# Fitting a minibinder to a single-stranded DNA-binding protein

The target, a single-stranded DNA-binding protein from Lactobacillaceae: MQINHHVGRLVRDVNFTVRGENEIKIAYFKLAINDLKDGKATYIDYVAFNRTAELIRDYLTDVGQVVEVEFVMRNHNYTDKSTGQKIYAMQNQVTQFRIYKSNQSSKNPAVQTQIADSKNSEVTDNDLPPYPDFNSNAFEYVEG

The starting design, a 72-residue minibinder: SDYVVYTFNGADDDDADDAADDDDAAAYLDSAEGQAEYNAFFATPSPDEAKYAGPFDEDFREILELIRRRRS

In silico complex, binder last:
């Protein structure tokens, strides 16, 4: 049984591809994970498949945004053609993700737009429109 | 809280999804063609990647606290 959960920032645009007659959909992305006391990030690679890949393409659009991922680690083993060595690598297949946006209505003034807040529960369906434009500055930190 | 959370799960679709579709995609990545594509994307370093690295700020700590409450 695996329990894998990471929170980090998107460091480059998602790459989205469709392959083969079955229209296999694959999204590739990388997060910076800041768990080390020296302030240096650990860069971790992720893939997503099919419906999850489409959701990542559509909603994981801002480099530097905070992303929560749940994933399974899968074997990615192969023989390196240049050295003949067997490579025992892992790939991280995302199964669920969450995006956090600043709630502008609660940031400064009255913060009483709570009717809009009840819409958060509908986000669990895959029937989301493009999410609204937030002016979050959660990406202001630089330099590890 | 000061944050709106958007949760995305490909398996929660009303169409009962077929886990074999994801297995087909994983099998593609295990193929020689898929491995080459995977490695080509991830082998390219980006100078801008360091721009988004850094210690947790207060906003990030708030997000982590929300995550802890949801999981408890």
């Amino acid at each position: 049984m695996q329990i894998n959960h990471h929170v980090g920032r998107l460091v480059r645009d998602v790459n989205f591809t469709v392959r083969g007659e079955n229209e296999i959909k694959i999204a590739y992305f990388k997060l910076a994970i800041n768990d080390l006391k020296d302030g240096k990030a650990t860069y971790i690679d992720y893939v997503a498949f099919n419906r999850t890949a489409e959701l990542i393409r559509d909603y994981l659009t801002d480099v530097g945004q905070v992303v929560e991922v749940e994933f399974v680690m899968r074997n990615h083993n192969y023989t390196d053609k240049s050295t003949g060595q067997k490579i025992y690598a892992m790939q991280n297949q995302v199964t669920q993700f969450r995006i956090y946006k600043s709630n502008q209505s609660s940031k400064n003034p009255a913060v009483q737009t709570q009717i809009a807040d009840s819409k958060n529960s509908e986000v669990t369906d895959n029937d989301l429109p493009p999410y609204p434009d937030f002016n979050s500055n959660a990406f202001e930190y630089v330099e590890g | 809280s000061d944050y709106v959370v958007y949760t995305f799960n490909g398996a929660d679709d009303d169409d009962a999804d077929d886990a074999a579709d994801d297995d087909d995609a994983a099998a593609y990545l295990d193929s020689a063609e898929g491995q080459a594509e995977y490695n080509a994307f991830f082998a390219t370093p980006s100078p801008d990647e360091a721009k988004y690295a850094g210690p947790f700020d207060e906003d990030f700590r708030e997000i982590l606290e929300l995550i802890r409450r949801r999981r408890s």

The site consists mostly of the target's strands. The binder's single strand pairs with the target's backbone along F97–K101. Helix 1 lies over the target's I26 and F49, helix 2 meets R19 and Y28, helix 3 sits by V11 and R12, and helix 4 covers V7, V66 and Y100.

All structures and outcomes here are computed rather than measured, so the predicted effects on binding may be mistaken. Each candidate mutates the current lead, initially the starting design, and is compared with it.

## The strand and helices 2 and 3

Y6→L leaves predicted binding about the same. The binder's tyrosine rests against the target's I99 and K101. Leucine gives up that packing and the pose shifts, but the backbone hydrogen bond to I99 survives, suggesting that strand pairing matters more here than the ring. The lead keeps Y6.

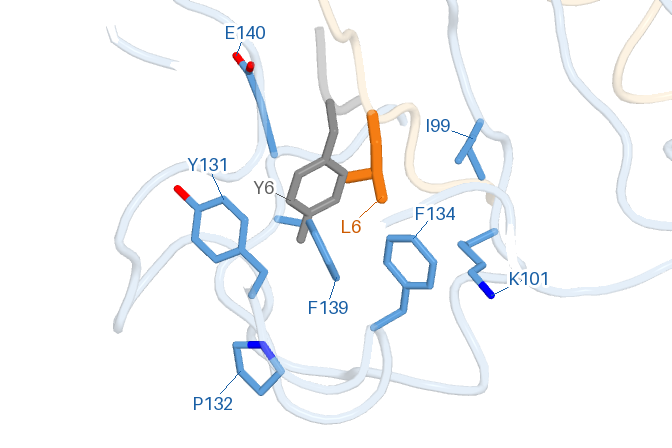
Y6→L beside the target's I99 and K101, with the old side chain in gray, the new one in orange and target residues in blue. Here and below, any dashes link polar atoms that lie close in one sampled model; the discussion ignores those that don't recur across predictions.

E37→A is a predicted loss. In helix 2, the glutamate forms a salt bridge with the target's R19 and a hydrogen bond with its Y28. Alanine can supply neither, a likely reason that the candidate finds no reliable placement on the target.

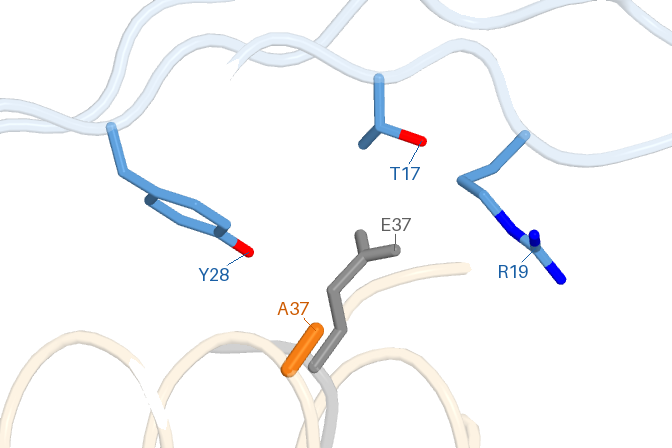
E37→A with the target's T17, R19 and Y28.

Y3→E/F42→Q/E49→D also ranks worse. In the lead, Y3 lies along the target's Y100–S102, F42 touches its Y28, F29 and D45, and E49 pairs with its R12. The mutations remove two aromatic rings and shorten an acid, but the resulting pose is too uncertain to show which change matters.

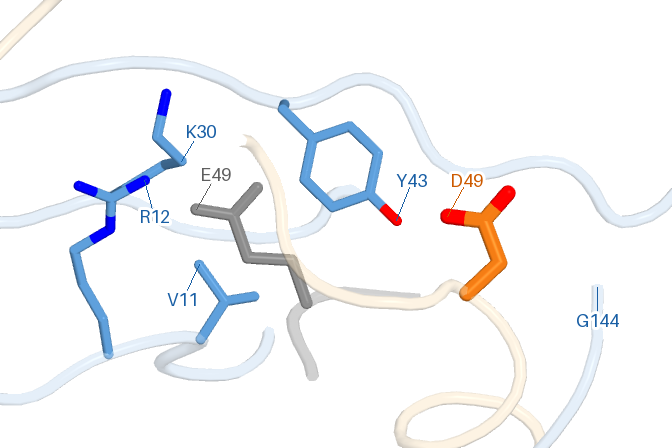
E49→D, laid onto the earlier design's pose, near the target's V11, R12, K30 and Y43.

## Helix 4 and the surrounding contacts

With I63→V, the modelled interaction gets stronger, and this candidate becomes the current lead. Isoleucine in helix 4 touches the target's V66 and Y100, while the smaller valine touches only Y100. Elsewhere, the binder's D30 gains a hydrogen bond to the target's H76, and other contacts come and go. Trimming the side chain may let the binder settle differently, though the local contacts don't explain the gain.

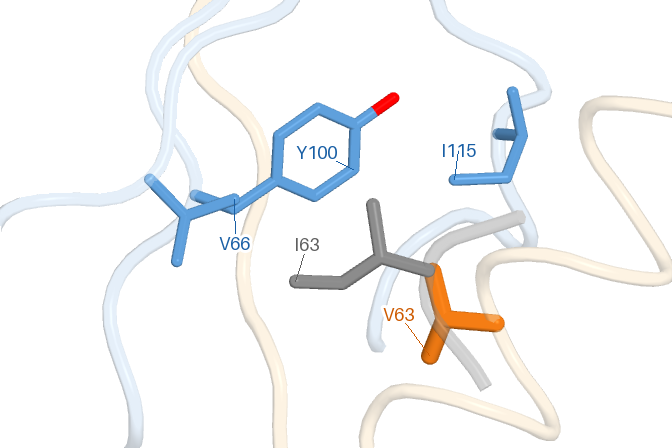
I63→V next to the target's V66 and Y100.

N9→P/F56→L/F60→Y brings a predicted loss. At the end of the strand, proline trades asparagine's contact with the target's Q96 for one with L55. The binder's two phenylalanines had both covered the target's V7 and V66, and neither replacement packs on V66: leucine moves to N34, and tyrosine bonds to the backbone of V7 and N34. Exposing that hydrophobic surface may cost more than the new bonds return.

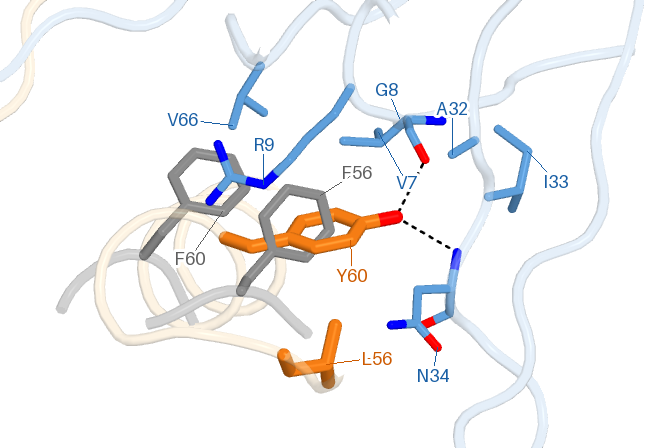
F60→Y and F56→L near the target's V7, N34 and V66, with the old binder laid onto the new pose.

V4→T/F41→Y/L64→E/I67→V ranks better and takes over as the lead, in a shifted pose. Threonine retains the strand pairing and adds a hydrogen bond to the target's N103. Tyrosine keeps phenylalanine's packing while adding bonds to the backbone of the target's D13 and Y28. In helix 4, V67 holds on to the target's V7 and Y100 and picks up E68, whereas E64 leaves V7 and sits near the like-charged D35. The added hydrogen bonds plausibly help, but credit belongs to the set.

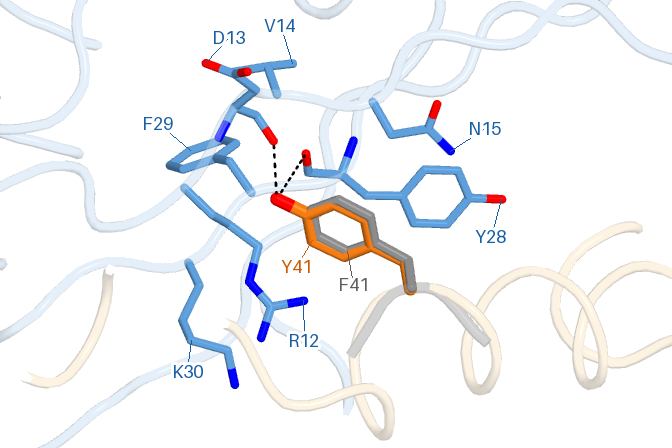
F41→Y among the target's R12, D13, N15, Y28 and F29.

## Charged residues on the helices

For D23→E/A25→L/E37→K/R71→N, the predicted loss is large, and no dependable pose emerges. In the lead, D23 pairs with the target's R74, the small A25 sits against F49, and R71 bonds to H5. Lysine at 37 puts a positive charge where glutamate paired with the target's R19. Repulsion is a reasonable suspect, although the other mutations could contribute.

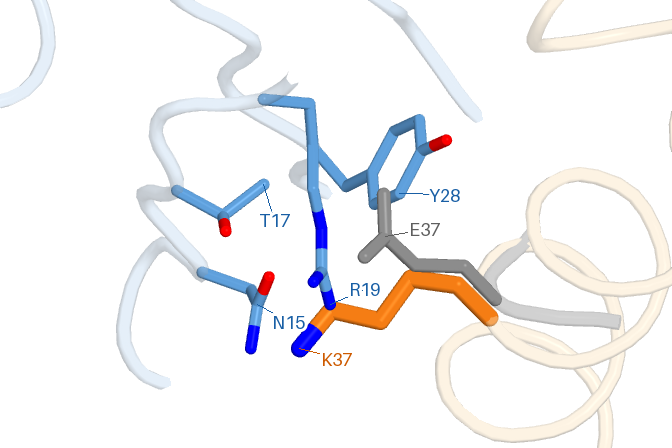
E37→K with the target's T17, R19 and Y28.

The modelled interaction gets weaker with R70→Q. This helix 4 arginine forms a salt bridge with the target's E68, bonds to Y100 and lies against R98. Glutamine only grazes Y100. It relieves the like-charge pairing with R98, but that apparently fails to make up for the lost contacts.

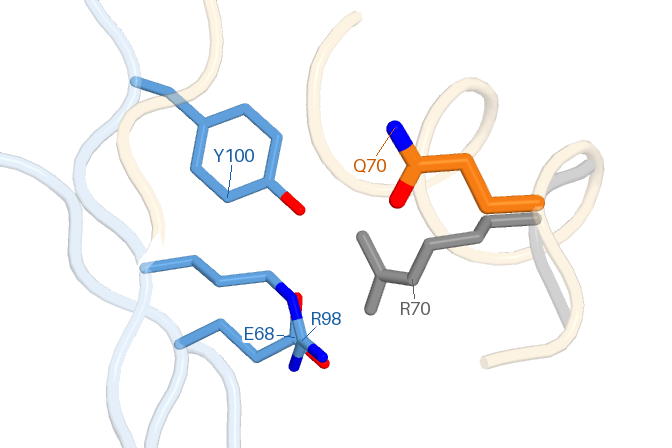
R70→Q near the target's E68, R98 and Y100.

## The loop after the strand and the middle helices

G10→Q makes no appreciable difference to the ranking, so the lead stands. The loop glycine merely brushes the target's R51, T52, L55 and T95, and glutamine likewise skims T52 and T95. There seems to be room for a side chain, though this one finds no firm partner.

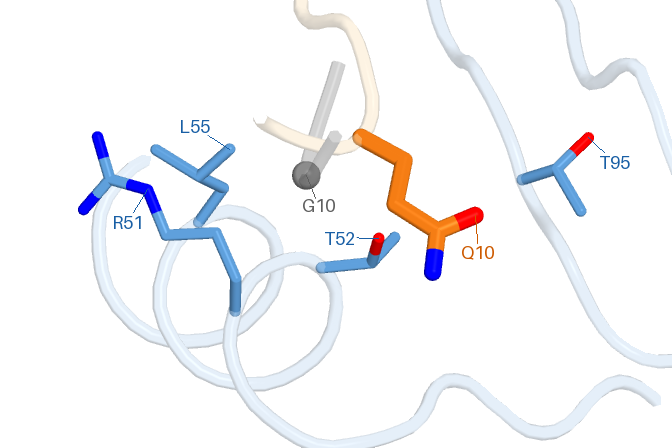
G10→Q near the target's R51, T52, L55 and T95.

S1→N/A26→E/F42→L ranks far worse. Neither residue at position 1 makes lasting contact. Glutamate at 26 stays on the target's F49 but exchanges R74 for Q93, and the binder's D23 loses its salt bridge to R74. Leucine at 42 keeps the target's D45 but lets go of Y28 and F29. Either the disturbance in helix 1 or the missing aromatic packing could be responsible.

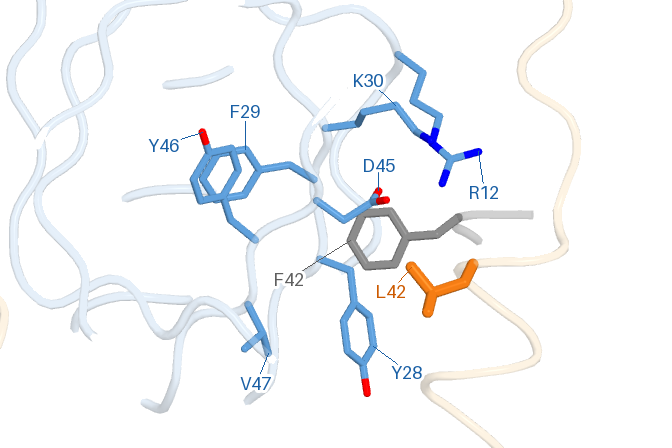
F42→L beside the target's Y28, F29 and D45.

A predicted loss follows E49→Q. Glutamine is nearly the same size as the helix 3 glutamate and still touches the target's V11 and Y43. However, the salt bridge to R12, the packing on K30 and the backbone bond to Y43 disappear. With two basic target residues close by, the negative charge probably matters.

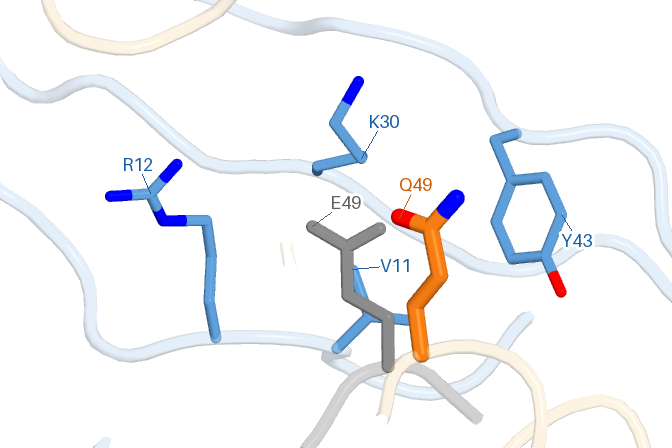
E49→Q with the target's V11, R12, K30 and Y43.

## The start of the strand, then helices 1 to 3

Y3→W gives a predicted gain and is carried forward. Tryptophan lies against the same target residues as tyrosine: Y100, K101 and S102. Its broader ring may cover them more fully, but no new partner accounts for the improvement.

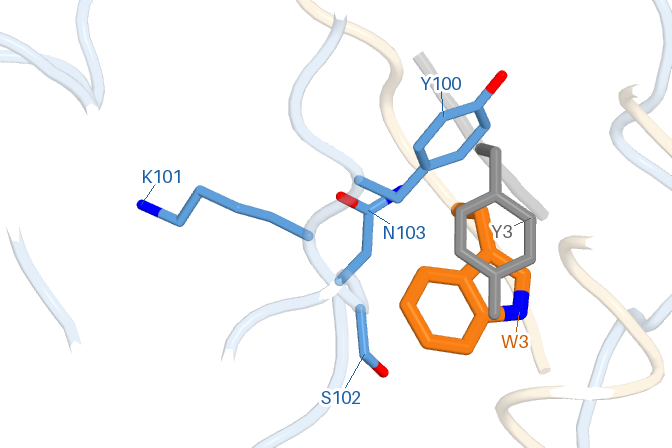
Y3→W along the target's Y100, K101 and S102.

D23→L/A26→S/Y28→W/D30→E, all in helix 1, weakens the modelled interaction. The binder's W28 preserves tyrosine's contacts with the target's R19, I24 and I26. Leucine cannot form the salt bridge to R74, serine also loses touch with R74, and the longer acid at 30 drops the hydrogen bond to H76. These lost polar contacts seem the likelier cause.

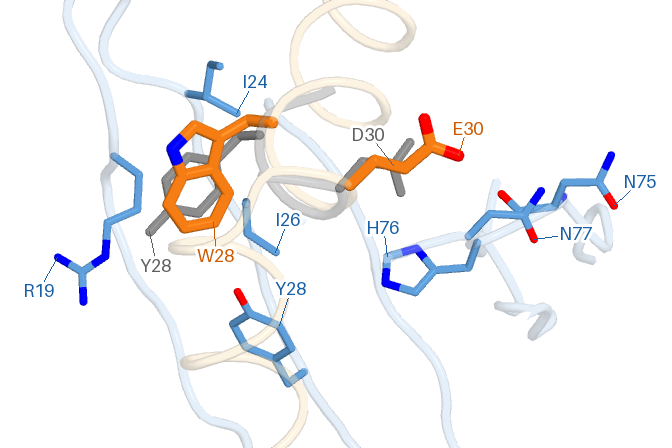
The binder's Y28→W and D30→E near the target's R19, I24, I26 and H76.

Predicted binding falls sharply with E37→D. Aspartate retains the salt bridge to the target's R19 but, one carbon shorter, loses the hydrogen bonds and packing with T17 and Y28. Helix 1 also loses its bonds to the target's N50. Together with the alanine result, this suggests that the position needs glutamate's reach as well as its charge.

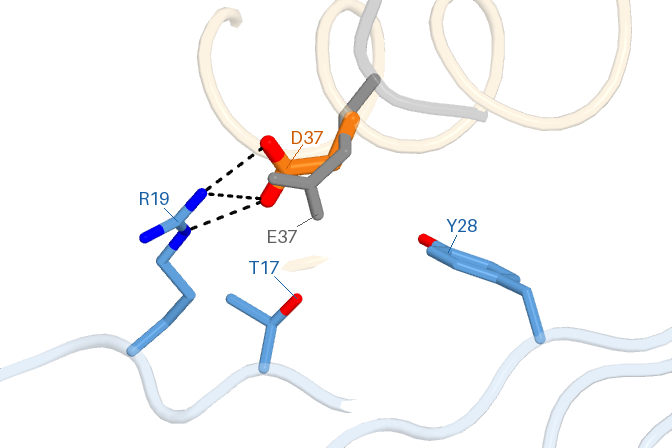
E37→D beside the target's T17, R19 and Y28.

D21→S/F42→R/Y52→V produces a large predicted loss. Serine keeps the backbone bond to the target's N50. Arginine at 42 still touches the target's D45 but abandons Y28, F29 and K30. In helix 3, valine holds none of tyrosine's contacts with the target's R9, V11, V63 and G64. Losing both rings probably hurts, though their shares cannot be separated.

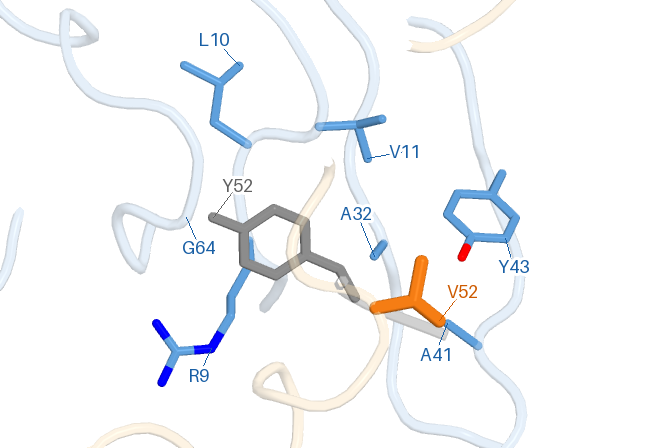
Y52→V near the target's R9, V11 and G64.

## The binder's ends and the loop at position 11

D2→N/A11→Y/R71→L strengthens the modelled interaction and becomes the lead. Asparagine keeps the backbone bond to the target's N103, with less packing. Where alanine had no steady partner, Y11 bonds to the target's Q93 and rests on T95. Leucine at 71 stays against the target's H5 without arginine's hydrogen bond. The new tyrosine contacts are an appealing explanation, but that mutation is never tested alone.

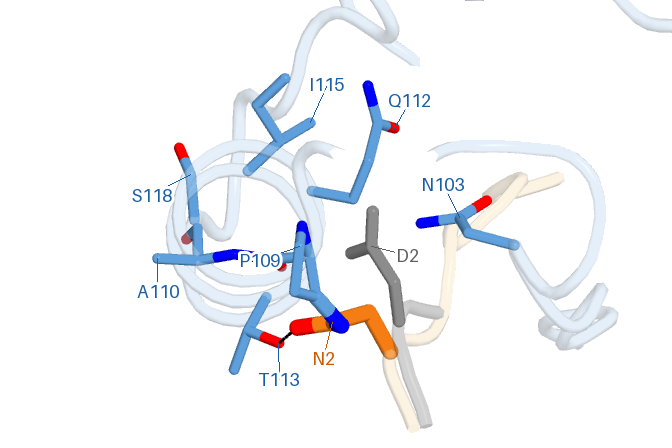
D2→N beside the target's N103.

## What this target wants

The best design overall carries D2→N/Y3→W/V4→T/A11→Y/F41→Y/I63→V/L64→E/I67→V/R71→L. It ranks far better than the start, and its interface is predicted with confidence.

Its sequence: SNWTVYTFNGYDDDDADDAADDDDAAAYLDSAEGQAEYNAYFATPSPDEAKYAGPFDEDFREVEELVRRRLS

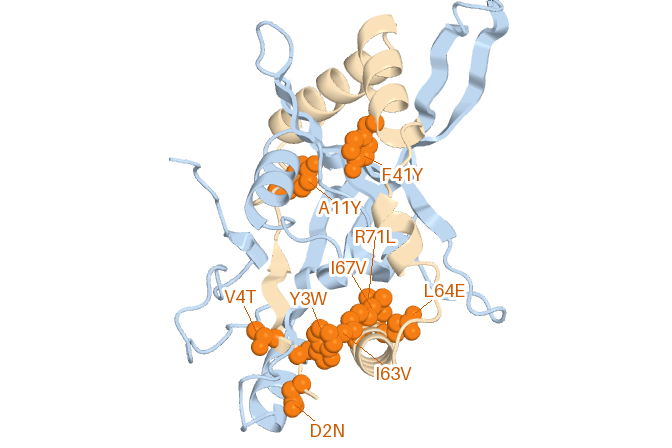
The whole final complex, with the target in pale blue, the binder in pale orange and side chains that differ from the start as orange spheres.

The predictions favor a binder strand paired along the target's F97–N103, with tryptophan at position 3 covering Y100–S102. Binder positions 6 and 10 tolerate the substitutions tried.

The clearest side-chain preferences are for charged residues on the binder: glutamate at 37 to reach the target's T17, R19 and Y28, glutamate at 49 for R12, and arginine at 70 for E68. In helix 4, valine is preferred to isoleucine at 63.

Evidence from combined mutations is less direct. It supports keeping the binder's F42, Y52, F56 and F60 for aromatic packing, and D23 and D30 for the target's R74 and H76. Tyrosines at 11 and 41, which both pack and form hydrogen bonds, appear in better-ranked sets.

The predictions argue against shortening the binder's E37, neutralizing E37, E49 or R70, and stripping the aromatic rings from helices 2 and 3. Even a swap as mild as glutamate to aspartate can carry a large predicted cost.